Redesigning a nanobody against a DsrE family protein

The target was a DsrE family protein from the PVC group: MKVAIIVISDPQSGGDEAEGRAINALVLAHECKEGGDEVALIFKGAGTRWPERLSRLDHRASALYNSVRDTVRGASRTCAKNFGAAESAVAAGVPLIADTPLAGTEGVLGLRPYLADDWKLVVF

The starting nanobody, numbered sequentially along its chain, was: QVQLQESGGGLVQAGGSLRLSCAASGSLSSFDALGWYRQAPGKQREFVAISTDEMDAYAGSVKGRFTISRDNAKNTVYLQMNSLEPEDTAVYYCNVKKGTKNYWGQGTQVTVSA

This is the structural model for those sequences.
């Protein structure tokens, strides 16, 4: 099975709900990885702030994140810039992806290639 | 479609050094990211180091001791591991990312004795 897991929830404003969404995205990545699936973990929108948060050793999900780090595809370049997360995502070792041109931006990480290639998409 | 082959693993005493190599069948400049991961017995595969066009990044447990590098002419990625500790004992995997695909090598064993 091919699964793209997209994290959009905002660690900055979202409290327990945003944290719960991010942890459940990581749990799904773990489940699918253990099942032998292809997994792409993707950060878009405000979710581009998660790489820095999850890389902190004192974050409760840091160990889980590190165990699924090999599934990370990247963070959307324009999203990361718009949410002030570009430098922090890069410092956390998450590539900024701009494979989809969008007028007036530096490009975004497109989801259509996953839909066209019959990936299951799950948004958190 | 992309083949990766790791080498350079082995047995080393604590405090010692090793350099791992990963030969790629394609141009390194065509990949979005180049990385090293490791898996200790009974544990999940975990992040060690990654190199992108913007910068290199490391897991906290290896920062300052390990260095990722590349030789584009040889299509080879390296991991220089200094000040090795017994906790660094694992199978080390090379990884490259391109588009929707991850490519993995076979792994090379690193064993650090006390």
């Amino acid at each position: 099975m091919k699964v793209a897991i997209i994290v959009i929830s905002d660690p900055q404003s979202g409290g327990d709900e945003a944290e719960g969404r991010a942890i459940n995205a990581l749990v799904l990545a773990h489940e699918c990885k253990e099942g032998g699936d292809e997994v792409a973990l993707i950060f878009k929108g405000a979710g581009t702030r998660w790489p820095e948060r999850l890389s902190r050793l004192d974050h409760r999900a840091s160990a889980l994140y590190n165990s699924v780090r090999d599934t990370v595809r990247g963070a959307s370049r324009t999203c990361a810039k718009n949410f002030g997360a570009a430098e922090s995502a890069v410092a956390a070792g998450v590539p900024l992806i701009a494979d989809t041109p969008l007028a007036g931006t530096e490009g975004v990480l497109g989801l259509r290639p996953y839909l066209a290639d019959d990936w299951k998409l799950v948004v958190f | 479609q992309v083949q990766l082959q790791e080498s350079g693993g082995g047995l080393v005493q604590a405090g010692g050094s090793l350099r791992l190599s990963c030969a790629a069948s394609g141009s390194l400049s065509s990949f979005d990211a180049l990385g090293w991961y490791r898996q200790a017995p009974g544990k999940q595969r975990e992040f060690v180091a990654i190199s992108t066009d913007e910068m290199d990044a490391y897991a906290g447990s290896v920062k300052g001791r390990f260095t990722i590098s590349r030789d584009n002419a040889k299509n080879t990625v390296y991991l220089q591991m200094n000040s090795l500790e017994p906790e660094d004992t694992a199978v080390y995997y090379c990884n490259v990312k391109k588009g929707t695909k991850n490519y993995w090598g076979q792994g090379t064993q690193v064993t650090v004795s006390a």

Every structure and effect described here was computed rather than measured.

In the first trial, the binder bearing Lys101Arg was predicted to far outperform the starting design. In CDR3, lysine had only grazed the target's Glu38. Arginine lay against it and formed salt bridges with both Glu38 and Asp117. Its broad charged tip probably suited this acidic patch well enough to outweigh the nearby positive charge of target Lys2. This design became the reference, the best so far and the base for further replacements.

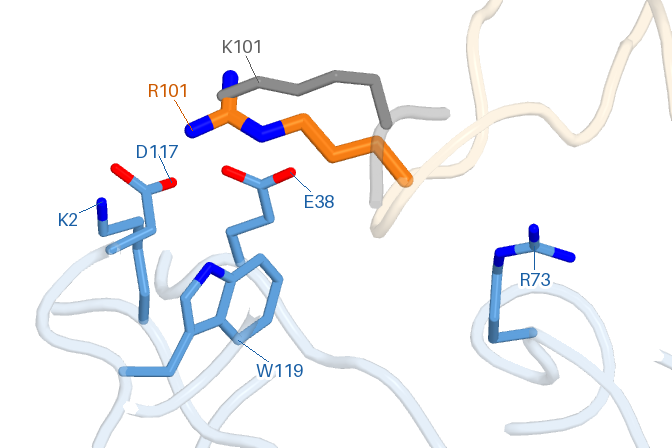
Lys101Arg near target Lys2, Glu38 and Asp117, with the old side chain gray, the new one orange and target residues blue. Throughout, dashed lines are the polar contacts of just the one model drawn; the discussion ignores those that don't recur across predictions.

Glu54Asp + Lys98Asp made the nanobody a worse predicted binder than the reference. In CDR2, the shorter Asp54 kept the salt bridge to target Arg77, while position 98 in CDR3 gave up a faint contact with target Arg73. The binder's Thr100 also lost its backbone hydrogen bond to target Tyr114. Either replacement could have been responsible, and neither was kept.

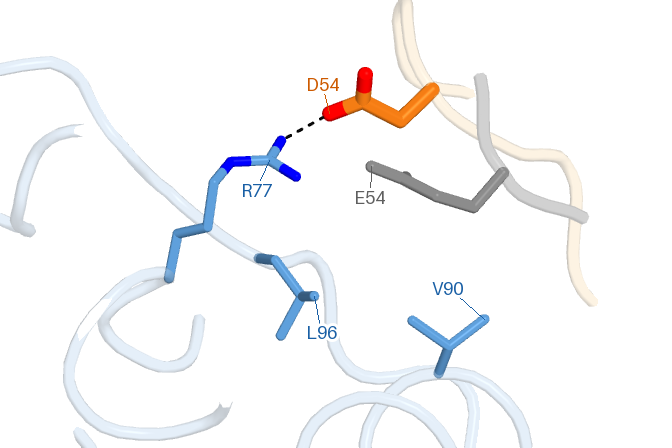
Glu54Asp beside target Arg77, Val90 and Leu96.

With Asp32Lys, the binder's modelled hold on the target loosened. This CDR1 position still rested against target Ile97, but its salt bridge to target Arg73 disappeared. Putting a positive side chain where an acid had paired with arginine was the likely cost, and Asp32 stayed.

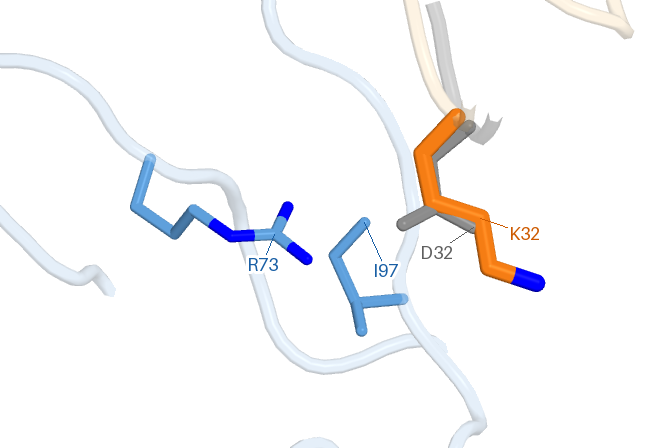
Asp32Lys beside target Arg73 and Ile97.

In the next trial, Ile50Asn + Asn102His lowered predicted binding sharply. In CDR2, Asn50 stayed against target Gly93 and added a hydrogen bond to its backbone. In CDR3, His102 leaned on target Thr71, Val72 and Arg73 but lacked asparagine's hydrogen bond to the Val72 backbone. Losing that bond, or making position 50 polar, may have outweighed the new contacts.

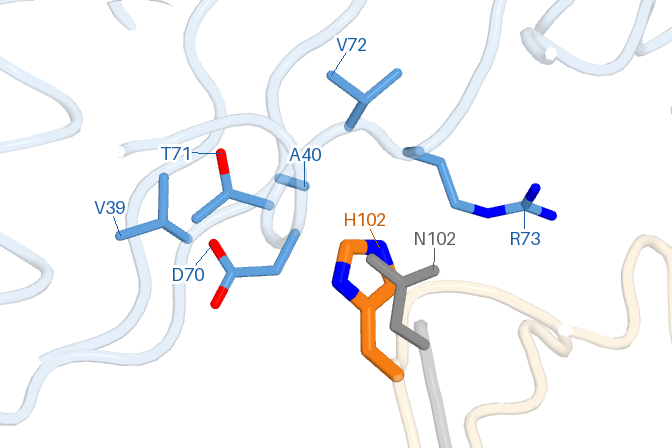
Asn102His near target Asp70, Thr71, Val72 and Arg73.

Introducing Thr52Ala + Glu54Met + Gly99Lys was predicted to weaken binding greatly. In CDR2, alanine scarcely reached target Pro95, where threonine had rested, and uncharged methionine gave up the salt bridge to target Arg77, although the binder's Asp53 formed one instead. Lys99 in CDR3 kept the backbone hydrogen bond to target Arg73, but may have brought unwelcome positive charge near it. The reference stood.

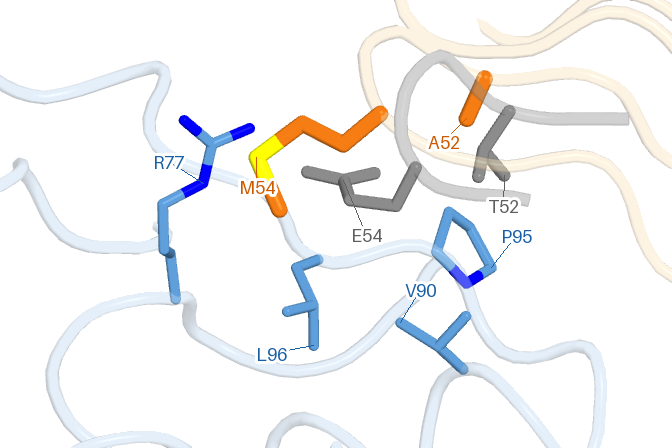
Glu54Met + Thr52Ala near target Arg77, Pro95 and Leu96.

The binder bearing Leu28Ile + Thr52Gly outperformed the reference in the prediction. Position 28 in CDR1 had no steady contact before or after, and Gly52 gave up threonine's contact with target Pro95. Farther away, the binder's Thr100 gained a hydrogen bond to target Trp119. The contacts at the replaced positions did not explain the gain. Both replacements entered the new reference.

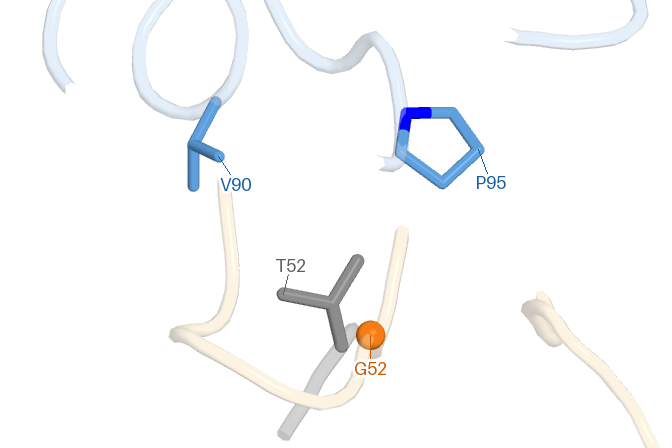
Thr52Gly beside target Val90 and Pro95.

Asp32Glu + Ala57Gln + Gly99Glu made predicted binding far worse, and the nanobody could no longer be placed reliably on the target. In the reference, Asp32 and Gly99 both engaged target Arg73, while Ala57 in CDR2 skimmed target Val90, Ala91 and Gly93. Every replacement added bulk, so crowding was possible, but there was no trustworthy structure to check.

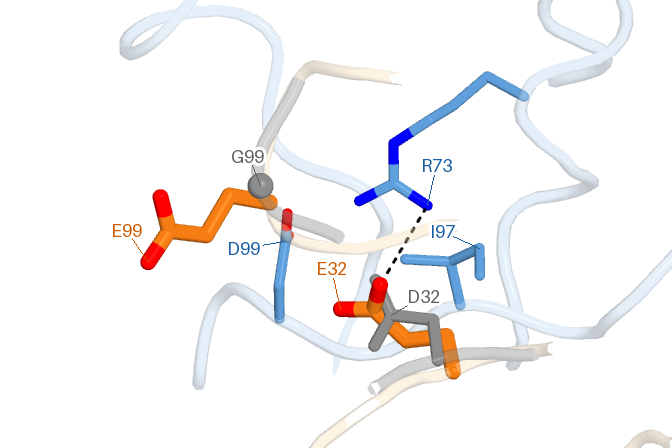
Asp32Glu + Gly99Glu with target Arg73, Ile97 and Asp99.

With Ala57Val + Asn102His, the computed hold loosened greatly, again without a dependable binding position. Valine added a branched side chain close to the target surface, and histidine replaced an asparagine that had hydrogen bonded to the backbone of target Thr71 and Val72. Both positions had featured in earlier losses, but neither had been changed alone.

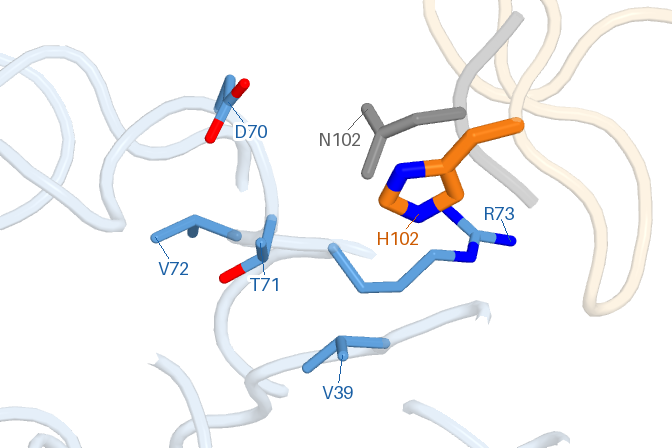
Asn102His with target Thr71, Val72 and Arg73.

On its own, Arg101Ile lowered predicted binding by a wide margin. Arginine had lain against target Glu38 and formed a salt bridge with it, whereas isoleucine found no lasting partner. A short, branched, uncharged side chain apparently had neither the reach nor the chemistry to use this patch, so arginine remained.

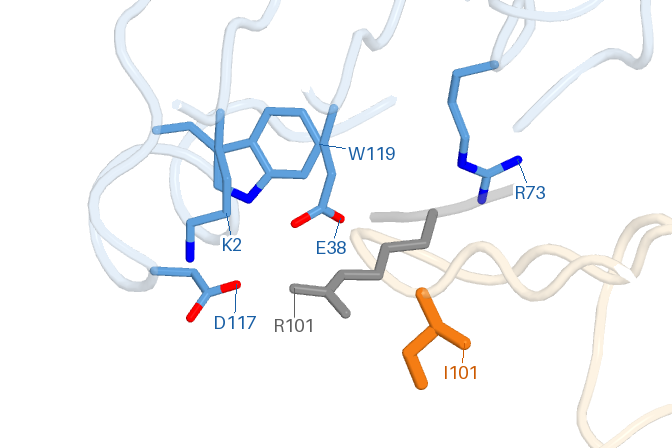
Arg101Ile near target Lys2, Glu38 and Asp117.

Introducing Ile50Ala + Asp53Ala + Asn102Gly cut modelled binding severely. Ile50 had covered target Gly93 and Pro95, while alanine merely brushed Gly93. Position 53 in CDR2 lost its salt bridge to target Arg77, and position 102 lost its hydrogen bonds to the target backbone. Each truncation removed a different kind of interaction, and their separate costs could not be told apart.

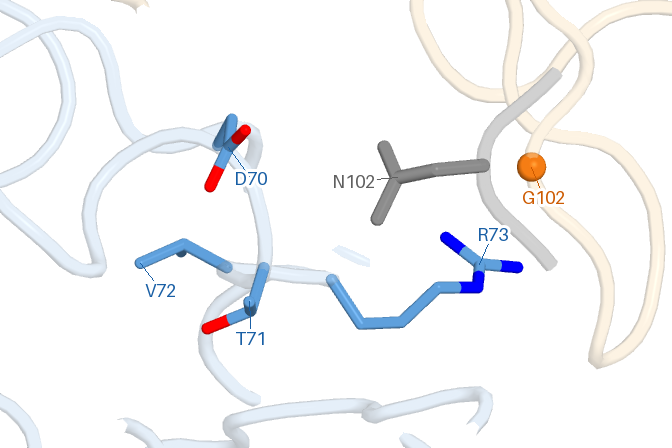
Asn102Gly beside target Asp70, Thr71, Val72 and Arg73.

The binder bearing Asp53Thr + Glu54Tyr fell far short of the reference in predicted binding. Both acids had formed salt bridges with target Arg77. Thr53 made no stable contact, while Tyr54 hydrogen bonded to Arg77 and lay against it and target Leu96. Neutral contacts seemed a poor substitute for negative charge facing this arginine.

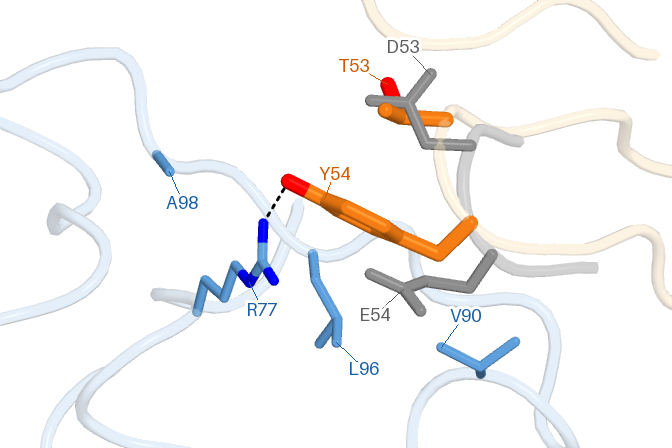
Glu54Tyr + Asp53Thr near target Arg77, Val90 and Leu96.

Asp32Gly + Ile50Leu + Thr100Arg made the nanobody a much poorer predicted binder, with a placement too uncertain to read new contacts from. The replacements removed the acid paired with target Arg73, reshaped the side chain over target Gly93 and Pro95, and put a long, charged residue where Thr100 in CDR3 had nestled against target Pro113, Tyr114 and Trp119. Any of these could have contributed.

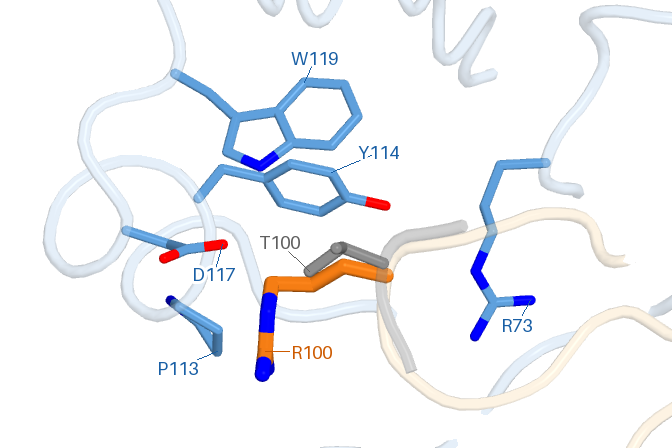
Thr100Arg with target Pro113, Tyr114 and Trp119.

With Ala33Leu + Lys97Ala + Lys98Tyr, the predicted hold became far looser. Leu33 in CDR1 still touched target Pro95, and Tyr98 found no steady partner. In CDR3, Ala97 stayed against target Arg73 but lost lysine's contact with Pro95 and its hydrogen bond to the backbone of target Val72. The salt bridge from the binder's framework Arg45 to target Asp70 also vanished, suggesting a wider disturbance.

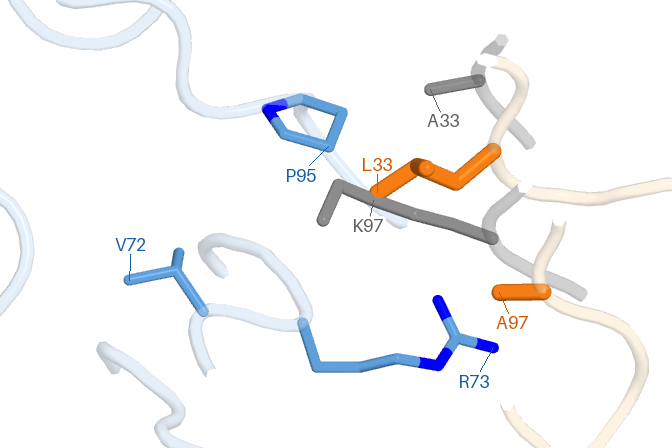
Lys97Ala + Ala33Leu near target Val72, Arg73 and Pro95.

In the following trial, Thr100Trp lowered computed binding steeply. Tryptophan met the same target residues as threonine, Pro113, Tyr114 and Trp119, but the hydrogen bond to Trp119 gave way to a backbone hydrogen bond with Tyr114. The binder's Lys97 also came away from target Arg73. The large ring may have fitted awkwardly, though the contacts hardly accounted for so large a drop.

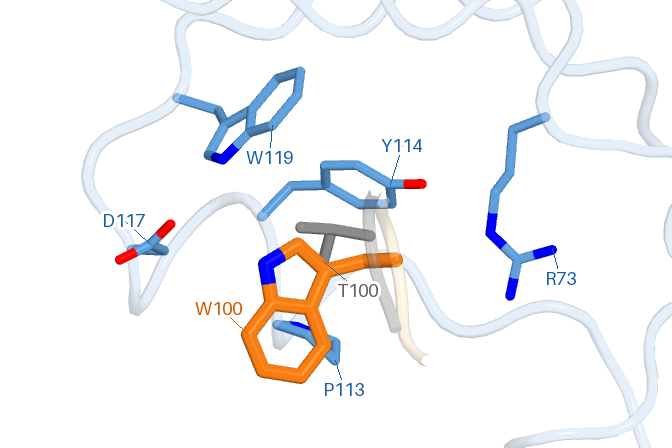
Thr100Trp beside target Pro113, Tyr114 and Trp119.

Introducing Ala33Gly + Gly52Thr + Thr100Ile raised predicted binding. Gly33 let go of target Pro95, while the restored Thr52 settled against it. Ile100 lay against target Pro113, Tyr114, Asp117 and Trp119, with a backbone hydrogen bond to Tyr114, and the binder's framework Tyr37 gained a hydrogen bond to the backbone of target Arg69. A medium-sized hydrophobic residue at 100 plausibly suited the surrounding rings, but its effect was not isolated. All three replacements passed into the new reference.

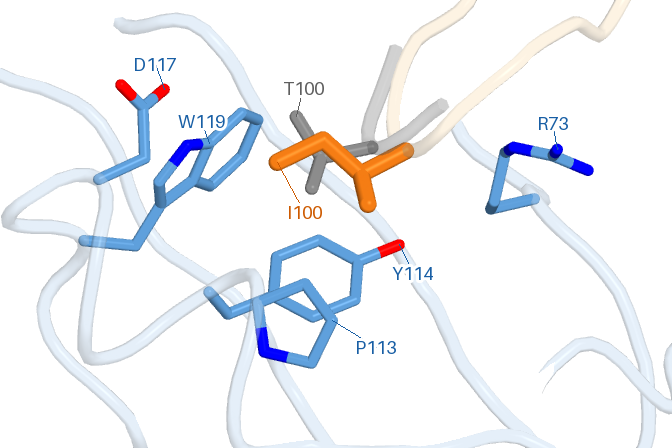
Thr100Ile beside target Pro113, Tyr114, Asp117 and Trp119.

The binder bearing Lys97Gly + Asn102Trp was predicted to underperform this reference. Both original residues had hydrogen bonded to the backbone of target Val72. Gly97 had no lasting contact, and Trp102 simply rested on target Arg73, which lost its salt bridge to the binder's Asp32. The aromatic contact apparently did not repay the loss of this polar network.

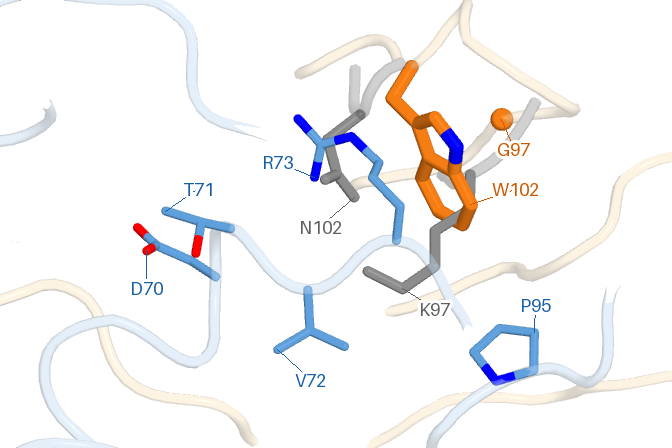
Asn102Trp + Lys97Gly near target Val72, Arg73 and Pro95.

Met55Tyr + Tyr58Ala + Lys98Leu made the nanobody bind far worse in the model. In CDR2, flexible Met55 had covered target Val90 and Ala91, while tyrosine kept only Val90. Ala58 and Leu98 made just glancing contacts, and the binder's Tyr37 lost its grip on target Arg69. Other contacts formed, including binder Ala57 against target Ala91, so the size of the loss was not clearly explained.

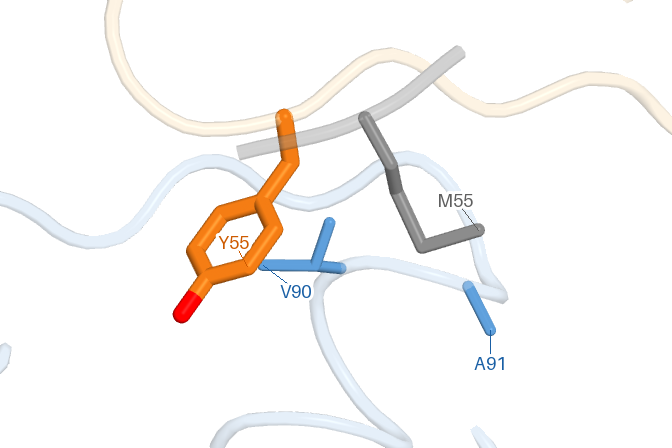
Met55Tyr beside target Val90 and Ala91.

With Lys98Tyr + Ile100Val + Arg101Trp, the predicted hold was about unchanged. Tyr98 only skimmed target Arg73, as lysine had. Val100 remained against target Pro113, Tyr114 and Trp119 but lost the Asp117 contact and the backbone hydrogen bond to Tyr114. Trp101 gave up arginine's salt bridges and spread across target Lys2, Glu38 and Trp119. Broad surface contact may have stood in for charge pairing, which isoleucine at 101 had not managed. The reference was retained.

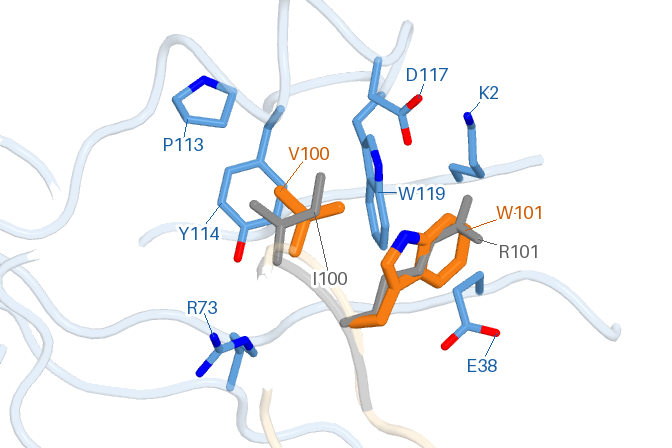
Ile100Val + Arg101Trp near target Lys2, Glu38, Pro113, Tyr114 and Trp119.

The best design overall carried Leu28Ile + Ala33Gly + Thr100Ile + Lys101Arg, with position 52 back at threonine, and was predicted to bind far better than the start. Its sequence was: QVQLQESGGGLVQAGGSLRLSCAASGSISSFDGLGWYRQAPGKQREFVAISTDEMDAYAGSVKGRFTISRDNAKNTVYLQMNSLEPEDTAVYYCNVKKGIRNYWGQGTQVTVSA

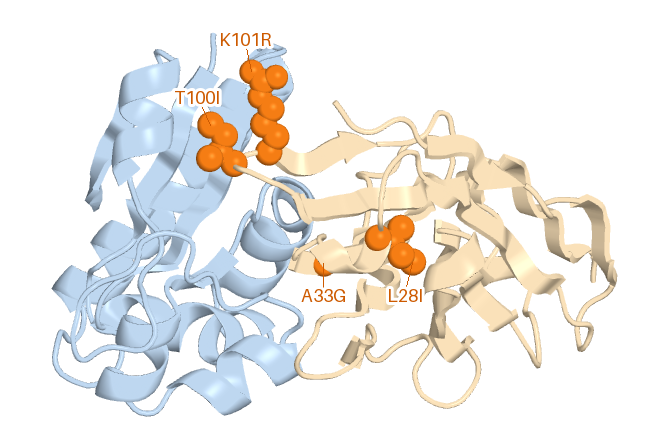
The final complex, with the target pale blue, the binder pale orange and side chains that differ from the start as orange spheres.

Taken together, the predictions favored a far-reaching side chain at binder position 101, facing target Glu38 and Asp117. Arginine gave the only gain traced to a single replacement, and tryptophan was tolerated in combination, while lysine and isoleucine did far worse than arginine. At position 100, they appeared to favor a compact hydrophobic residue such as isoleucine against target Pro113, Tyr114 and Trp119, and they strongly disfavored tryptophan.

They also favored acids facing the target's arginines, with binder Asp32 at Arg73 and Glu54 at Arg77. On the less direct evidence of combined replacements, they favored keeping binder Lys97 and Asn102 to hydrogen bond with the target backbone at Val72, and binder Ile50 and Met55 over the largely nonpolar target surface from Val90 to Pro95. The framework contacts around target Arg69 and Asp70 were never tested directly. The changes to avoid were reversing the charge at binder position 32, removing the acids at 53 and 54 together, and giving up hydrogen bonds to the target's Val72 backbone.